The target is a helix-turn-helix domain-containing protein, or possibly one domain of it.

Target sequence: MRMTYEKSTDSAYIYFSKEKNNKIVKTISLNDDMTFNADIDENGNVIGIEILDFKETYGYIPKNIQVESLNDADSLKVYTPAEVAKILKVNSDTVRRYIRTGKIRASRVGKTYRITQKNIEEFLNSTLVK

The binder is an antibody Fv, starting from: VH: EVHLVESGGGLVQPGRSLRLSCAASGFTSRSDWMHWVRQAPGKGLEWVSDINYSGSSIGYADSVKGRFTVSRDNAKNSLYLQMNSLRGEDTAIYYCAKSTTRTRLKYRGPMNVWGQGTTVTVSS VL: DIQMTQSPILLSASVGDRVTITCRASQSIGYKLNWYQQRTNGSPRLLIYAADNLMSGVPSRFSGSGSGTDFTLTINSLQPDDEADYYCQQDYSETSTTFGAGTRLEIK

Folding the sequences together gives this model.
Amino acid sequence: MRMTYEKSTDSAYIYFSKEKNNKIVKTISLNDDMTFNADIDENGNVIGIEILDFKETYGYIPKNIQVESLNDADSLKVYTPAEVAKILKVNSDTVRRYIRTGKIRASRVGKTYRITQKNIEEFLNSTLVK
Amino acid sequence: EVHLVESGGGLVQPGRSLRLSCAASGFTSRSDWMHWVRQAPGKGLEWVSDINYSGSSIGYADSVKGRFTVSRDNAKNSLYLQMNSLRGEDTAIYYCAKSTTRTRLKYRGPMNVWGQGTTVTVSS
Amino acid sequence: DIQMTQSPILLSASVGDRVTITCRASQSIGYKLNWYQQRTNGSPRLLIYAADNLMSGVPSRFSGSGSGTDFTLTINSLQPDDEADYYCQQDYSETSTTFGAGTRLEIK
């Protein structure tokens, strides 16, 4: 995914497709002023978004797009039961019991458990005192 | 919201000239095309001329080439049509219209904003 | 220039009817066909763009279809306010744009 900005026309474009020769068969406007447009290929996929009057609308020129992984990095970070025990301030045997009883979701890798950050968060949310 | 207001219509003798104006408010798009579309009494819509934001692309209907000149002043958000050598068949309501189109494609786009029109009558 | 042939020229129908207006381009224009409504003494209004996309505020009883050379505007459950002239327009050409000759829709 890449973004371009053309200063002479104040237009930005976000490319979703990796292919250079994508054919646009149809453009659909997302607003009545037709300044926010989706390009569609022959398969019905949105392959790009055009944003006209970008600086006029938003007051700045587009800069680098930052991609934030909201849950993926935390979901991919894995802990052992001992590490989770330190986080939760409990004994590691307690964490293993929570895994066996289904209170904490975990994956078995070999003879050990792996717990994701998301699994820990789901446990904490499910045990909230009301 | 964008608004277009045409002016400059009137009664004029054949062979004379008129200059139409269209004042735009509420938009500053660099991707727009502005259009003149006319409608003779009891007839359909006829595209007359258009111009993109920069003035690098200009179109004319064959019926007006050499007689009409379109221009725009982006600082004033205004579109103009200089009509020379007027004929009876130029009698019509003249509409100003705007479309917004892709900067990467030279299509005119749908005309999503229209003025109320100004009447030009060419009669002896 | 791309010629746009619109039919019928005149259409008379009753409230509640389903009506169909057709537009044919002299060459393929893909989906680059727009439909406009013009009521008596009114300015044209964009109804549908890119063959089948309704503008905001247009009743859902209006629909468009087609691609290439043959296009259709359909009005389901005709209402009194739908009495108007209807125009198709191609925006495919890089050098010009053209309207169909129009269809007058009269309500009996």

The site spans strands and nearby loops, with acidic residues (Asp32, Asp39, Glu50, Asp53) alongside hydrophobic ones (Ile28, Met34, Leu52). Target residues have no prefix; H: and L: mark the binder's heavy and light chains, each numbered sequentially. Every variant is compared with the template, the best design so far. All structures, and all gains, losses and ties, are computed rather than measured.

Once H:Thr28 to Ser and H:Asn112 to Asp are in the sequence, predicted affinity is lower. H:Thr28 has no steady contact, while H:Asn112 hydrogen-bonds to the Asp32 backbone and rests against Met34. The variant cannot be placed reliably, but trading an amide donor for a negative charge beside an acidic loop is a plausible cause.

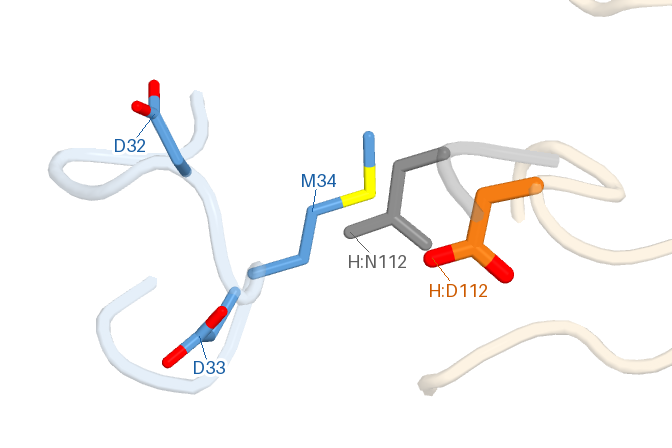
H:Asn112 to Asp near Asp32, Asp33 and Met34, with the old side chain gray, the new one orange and target residues blue. These views use one predicted model apiece and draw its polar contacts as dashes; the text follows the consensus of the predictions, so the two can differ.

H:Ser31 to Glu with L:Tyr31 to Arg makes the binder bind far worse in the prediction. The serine lies against Leu52 and the tyrosine against Val25 and Lys26. No dependable pose emerges; each swap may bring a charge too near a like one, Asp53 or Lys26 respectively.

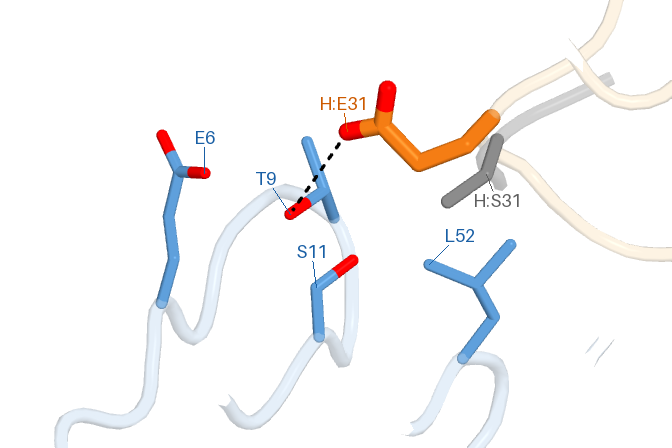
H:Ser31 to Glu with Glu6, Thr9, Ser11 and Leu52.

Against the template, the variant with H:Arg102 to Ser and H:Thr103 to Lys roughly ties on predicted affinity. In CDR-H3, salt bridges from H:Arg102 to Asp39 and Glu50 shrink to a hydrogen bond with Glu50, and H:Lys103 only grazes Glu6. H:Arg104 now pairs with Asp39 and meets Tyr13, which may compensate.

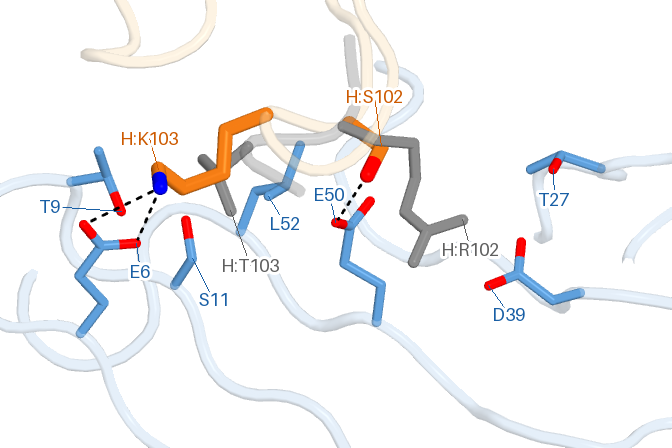
H:Arg102 to Ser and H:Thr103 to Lys with Glu6, Asp39 and Glu50.

For H:Ser29 to Asp with L:Tyr49 to Ala, the predicted outcome is a large loss of affinity. Aspartate replaces a hydrogen-bond partner of Asp53 with a like charge. Alanine removes a framework ring that covers Ile28, Ser29 and Met34 and hydrogen-bonds to the Ser29 backbone. With the pose uncertain, either could be responsible.

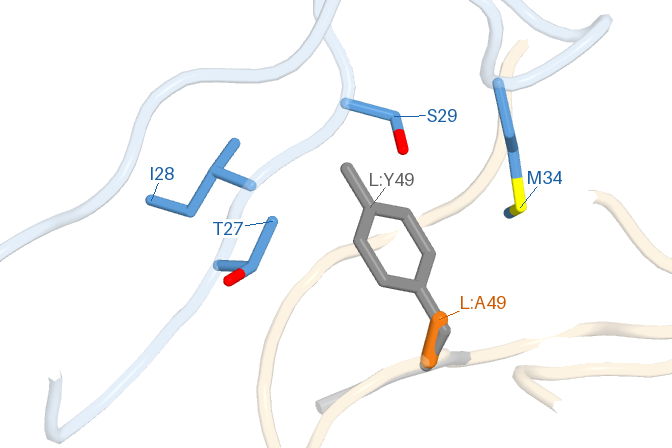
L:Tyr49 to Ala, overlaid on the earlier pose, with Ile28, Ser29 and Met34.

With H:Arg102 to Tyr, H:Arg104 to Pro and L:Tyr49 to Leu in place, predicted affinity is much lower. The binding mode is unresolved. Both arginines seen pairing with Asp39 are gone, proline may constrain the loop, and leucine cannot supply the tyrosine's hydrogen bond.

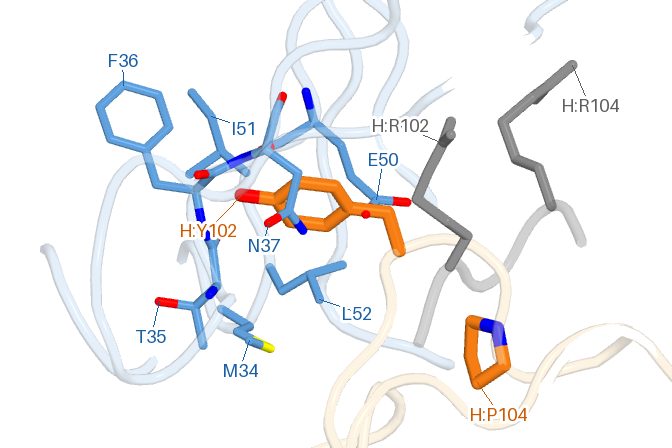
H:Arg102 to Tyr and H:Arg104 to Pro, overlaid on the earlier pose, with Asn37, Glu50 and Leu52.

H:Thr103 to Leu plus L:Tyr49 to Phe is expected to make the Fv bind worse. The threonine only brushes Thr9, while phenylalanine keeps the ring but drops the hydroxyl. The bond to the Ser29 backbone may therefore matter, though the swaps are paired and the placement is unreliable.

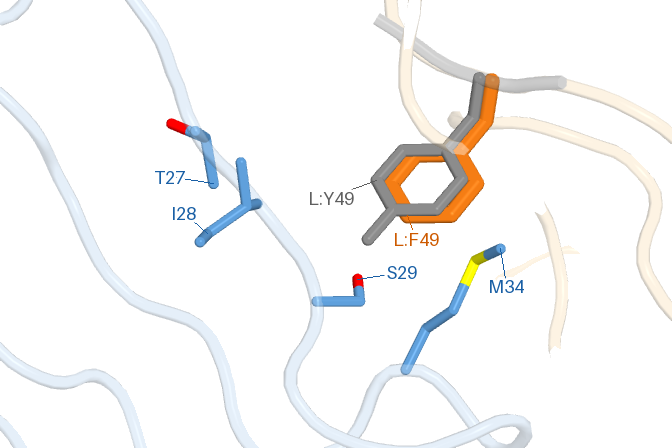
L:Tyr49 to Phe with Ile28, Ser29 and Met34.

The variant with H:Thr100 to Tyr and L:Ser56 to Val loses to the template on predicted affinity. H:Thr100 sits against Met34, and the L:Ser56 backbone hydrogen-bonds to Asp32. Tyrosine could crowd the first contact and valine disturb the second, but there is no trustworthy pose to check.

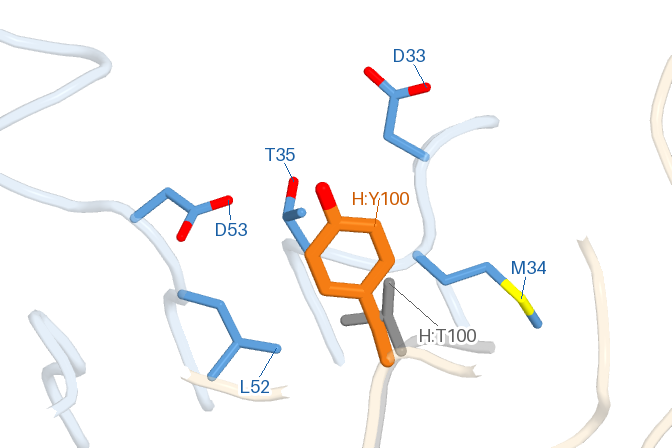
H:Thr100 to Tyr with Met34, Thr35, Leu52 and Asp53.

For H:Arg30 to Ser, H:Thr100 to Lys and L:Tyr31 to Phe, the prediction is a gain of affinity. The lysine runs along Met34, Thr35 and Leu52 to form a salt bridge with Asp53, apparently suiting a greasy stretch that ends in an acid. L:Phe31 extends the tyrosine's contacts to Ile24 and Thr27, and H:Ser30 hydrogen-bonds to the backbone of Thr9 instead of Lys7. Credit cannot be divided; all three swaps enter the template.

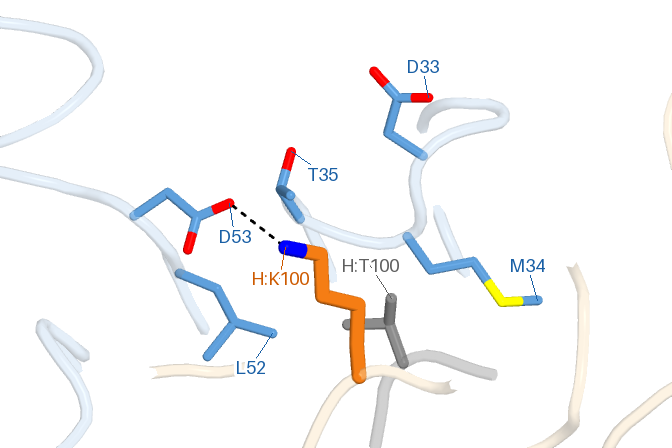
H:Thr100 to Lys with Met34, Thr35, Leu52 and Asp53.

Once H:Phe27 to Tyr, L:Tyr49 to Trp and L:Met55 to Lys are introduced, predicted affinity falls. Tryptophan reaches Thr27 but gives up Ile28 and the Ser29 hydrogen bond. L:Lys55 and H:Tyr27 loosen their predecessors' contacts with Met34 and Glu56, respectively. H:Lys100 also leaves Met34, suggesting poorer coverage of this hydrophobic patch.

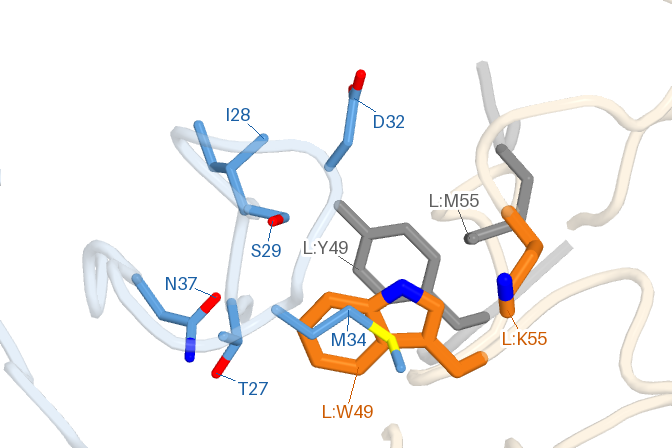
L:Tyr49 to Trp and L:Met55 to Lys with Ile28, Ser29 and Met34.

H:Phe27 to Leu with H:Ser31 to Arg leaves the binder binding worse, as modelled. Leucine loses the ring's contact with Glu56. H:Ser31 in the template touches Leu52 and hydrogen-bonds to Asp53, whereas arginine turns toward Thr9. Positive charge seems of little use if it misses the acids.

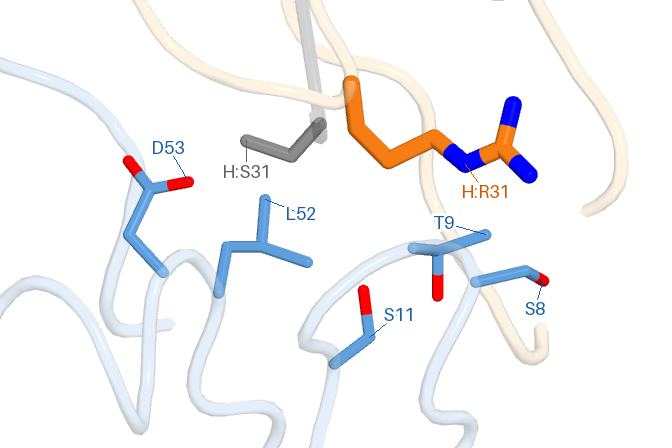
H:Ser31 to Arg with Thr9, Leu52 and Asp53.

Against the template, the variant with H:Ser29 to Arg and H:Thr101 to Phe wins on predicted affinity. The serine's hydrogen bond to Asp53 gives way to an arginine lying along Asp53 and Glu56, with a salt bridge to the latter. H:Phe101 trades contact with Thr9 for a glancing one with Leu52, so arginine is the likelier contributor. Both swaps are kept.

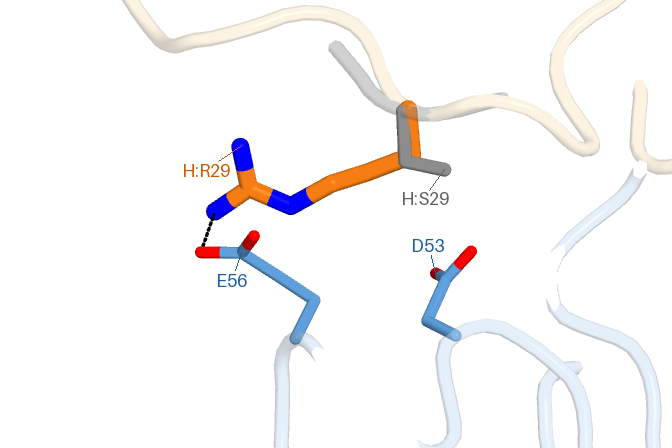
H:Ser29 to Arg with Asp53 and Glu56.

For H:Lys100 to Met with H:Arg102 to Gln, the computed outcome is a large loss of affinity. These neutral side chains forfeit the salt bridges to Asp53, Asp39 and Glu50, and the pose shifts. Methionine touches Met34 and H:Gln102 makes a backbone hydrogen bond to Glu50, but these apparently cannot replace the charge pairing.

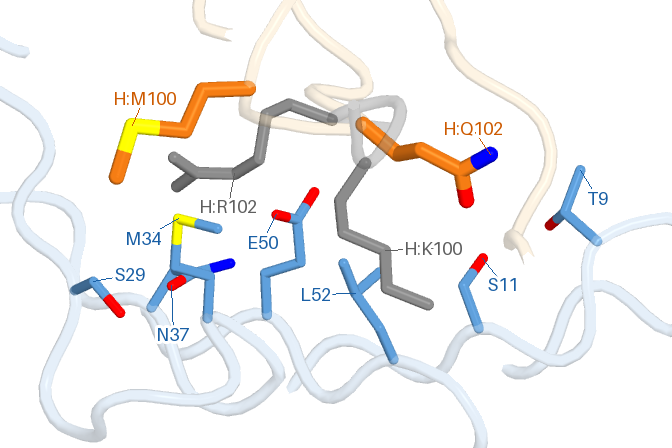
H:Lys100 to Met and H:Arg102 to Gln with Met34, Glu50 and Leu52.

With H:Ser31 to Tyr and L:Phe31 to Met in the sequence, predicted affinity is much lower. Tyrosine leaves Leu52 and Asp53 for Ser8, Thr9 and Asp10, and H:Arg29 loses its close fit against Asp53 and Glu56. Methionine retains only Lys26 of the Ile24–Thr27 stretch. The pattern suggests a small residue suits the heavy position and a ring the light one.

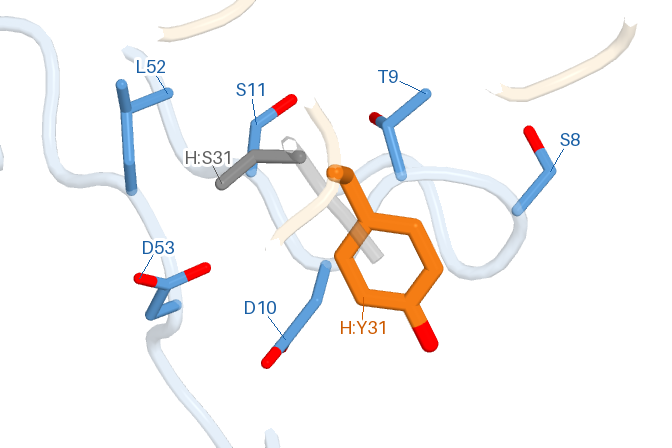
H:Ser31 to Tyr with Ser8, Thr9, Asp10, Leu52 and Asp53.

H:Thr103 to Lys with L:Asp91 to Thr is predicted to make the Fv bind better. Lysine gives up the threonine's side-chain hydrogen bond to Glu50, keeps the backbone one, and forms a salt bridge with Glu6. H:Ser30 gains hydrogen bonds to Asp53 and Glu56 as H:Arg29 loses its salt bridge. The earlier H:Lys103 variant only tied, but lacked H:Arg102, so context may matter. L:Thr91 makes no steady contact, though removing an acid could help indirectly. Both swaps join the template.

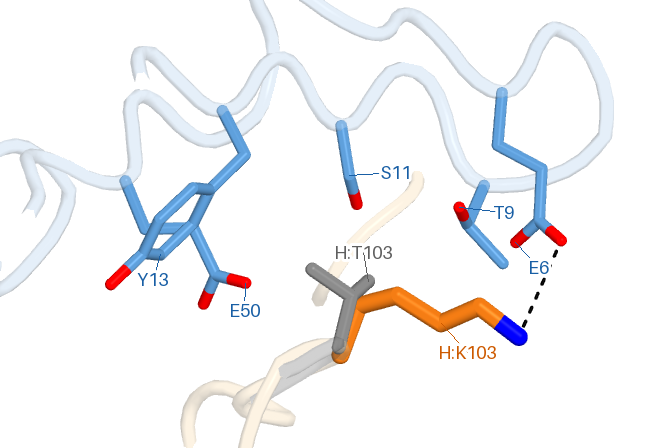
H:Thr103 to Lys with Glu6, Ser11 and Glu50.

The variant with H:Ser30 to Lys, H:Asn112 to Tyr and L:Asn53 to Asp loses heavily to the template on predicted affinity. H:Lys30 abandons Asp53 and Glu56 for Lys7, Thr9 and Asp10. L:Asp53 loses the asparagine's hydrogen bonds to Lys26 and the Thr27 backbone, and its hold on Ile28. These losses probably outweigh the new contact between H:Tyr112 and Asp33.

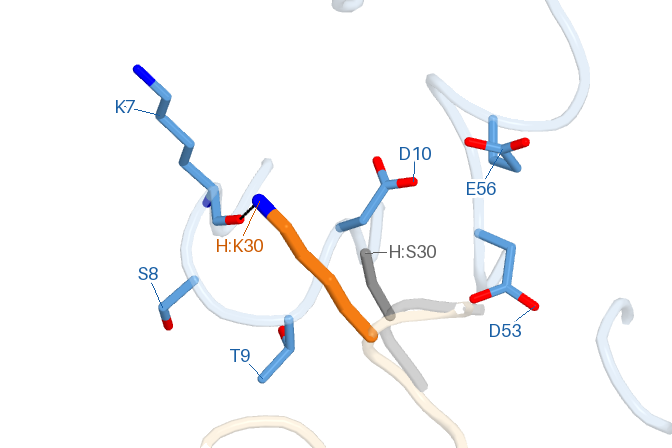
H:Ser30 to Lys with Lys7, Thr9, Asp10, Asp53 and Glu56.

For H:Arg29 to Tyr with H:Arg104 to Val, the prediction is a loss of affinity. Tyrosine still lies against Asp53 and Glu56, but neighboring H:Ser30 loses its hydrogen bonds to them. Valine keeps Tyr13 and the backbone bond to Glu50 but no longer reaches Tyr15 or Ile24, suggesting that arginine's length is useful here.

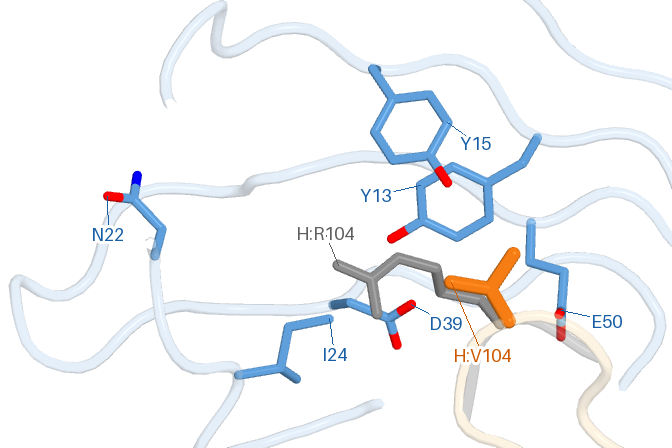
H:Arg104 to Val with Tyr13, Tyr15, Ile24 and Glu50.

Once H:Met34 to Leu and L:Glu94 to Lys are in the sequence, predicted affinity is about the same. Neither position steadily touches the target, before or after. Elsewhere, H:Asn112 gains a hydrogen bond to the Asp32 backbone and H:Arg104 loses Ile24. The template stays as it is.

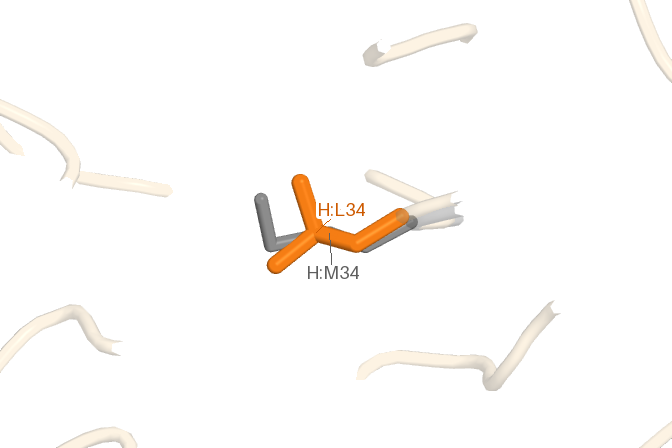
H:Met34 to Leu, with no target residue close enough to draw.

The best design carries H:Ser29 to Arg, H:Arg30 to Ser, H:Thr100 to Lys, H:Thr101 to Phe, H:Thr103 to Lys, L:Tyr31 to Phe and L:Asp91 to Thr. It is predicted to bind far better than the starting Fv, with a confidently modelled interface.

Final sequence: VH: EVHLVESGGGLVQPGRSLRLSCAASGFTRSSDWMHWVRQAPGKGLEWVSDINYSGSSIGYADSVKGRFTVSRDNAKNSLYLQMNSLRGEDTAIYYCAKSKFRKRLKYRGPMNVWGQGTTVTVSS VL: DIQMTQSPILLSASVGDRVTITCRASQSIGFKLNWYQQRTNGSPRLLIYAADNLMSGVPSRFSGSGSGTDFTLTINSLQPDDEADYYCQQTYSETSTTFGAGTRLEIK

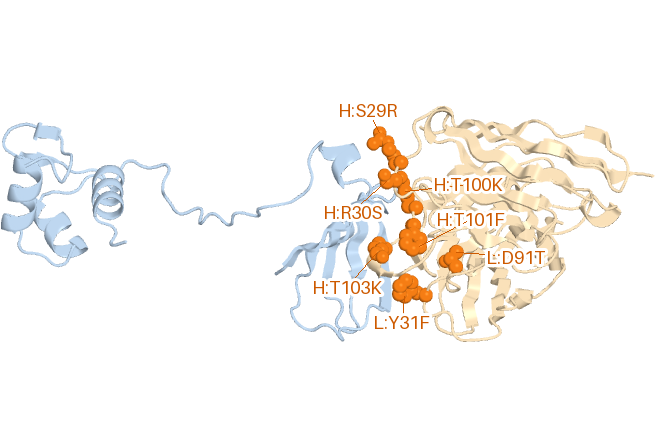
The final complex, target pale blue and binder pale orange, with side chains that differ from the start as orange spheres.

Although no swap is tested alone, the predictions favor long, positive CDR-H3 side chains that reach the target's acids: H:Lys100 to Asp53, H:Arg102 to Asp39 and Glu50, and H:Lys103 to Glu6. H:Arg104 adds reach across Tyr13, Tyr15 and Ile24. In CDR-H1, they favor H:Arg29 along Asp53 and Glu56, followed by small hydrogen-bonding serines at H:30 and H:31.

On the light chain, the preference is for L:Phe31 over Ile24–Thr27, L:Tyr49 with its hydroxyl at Ser29, neutral L:Asn53 beside Ile28, and hydrophobic L:Met55 against Met34, with L:Asp52 pairing with Lys26. The predictions argue against new acids at the interface, bulk at H:30 or H:31, replacing L:Tyr49, and removing CDR-H3 salt bridges unless a neighbor takes over.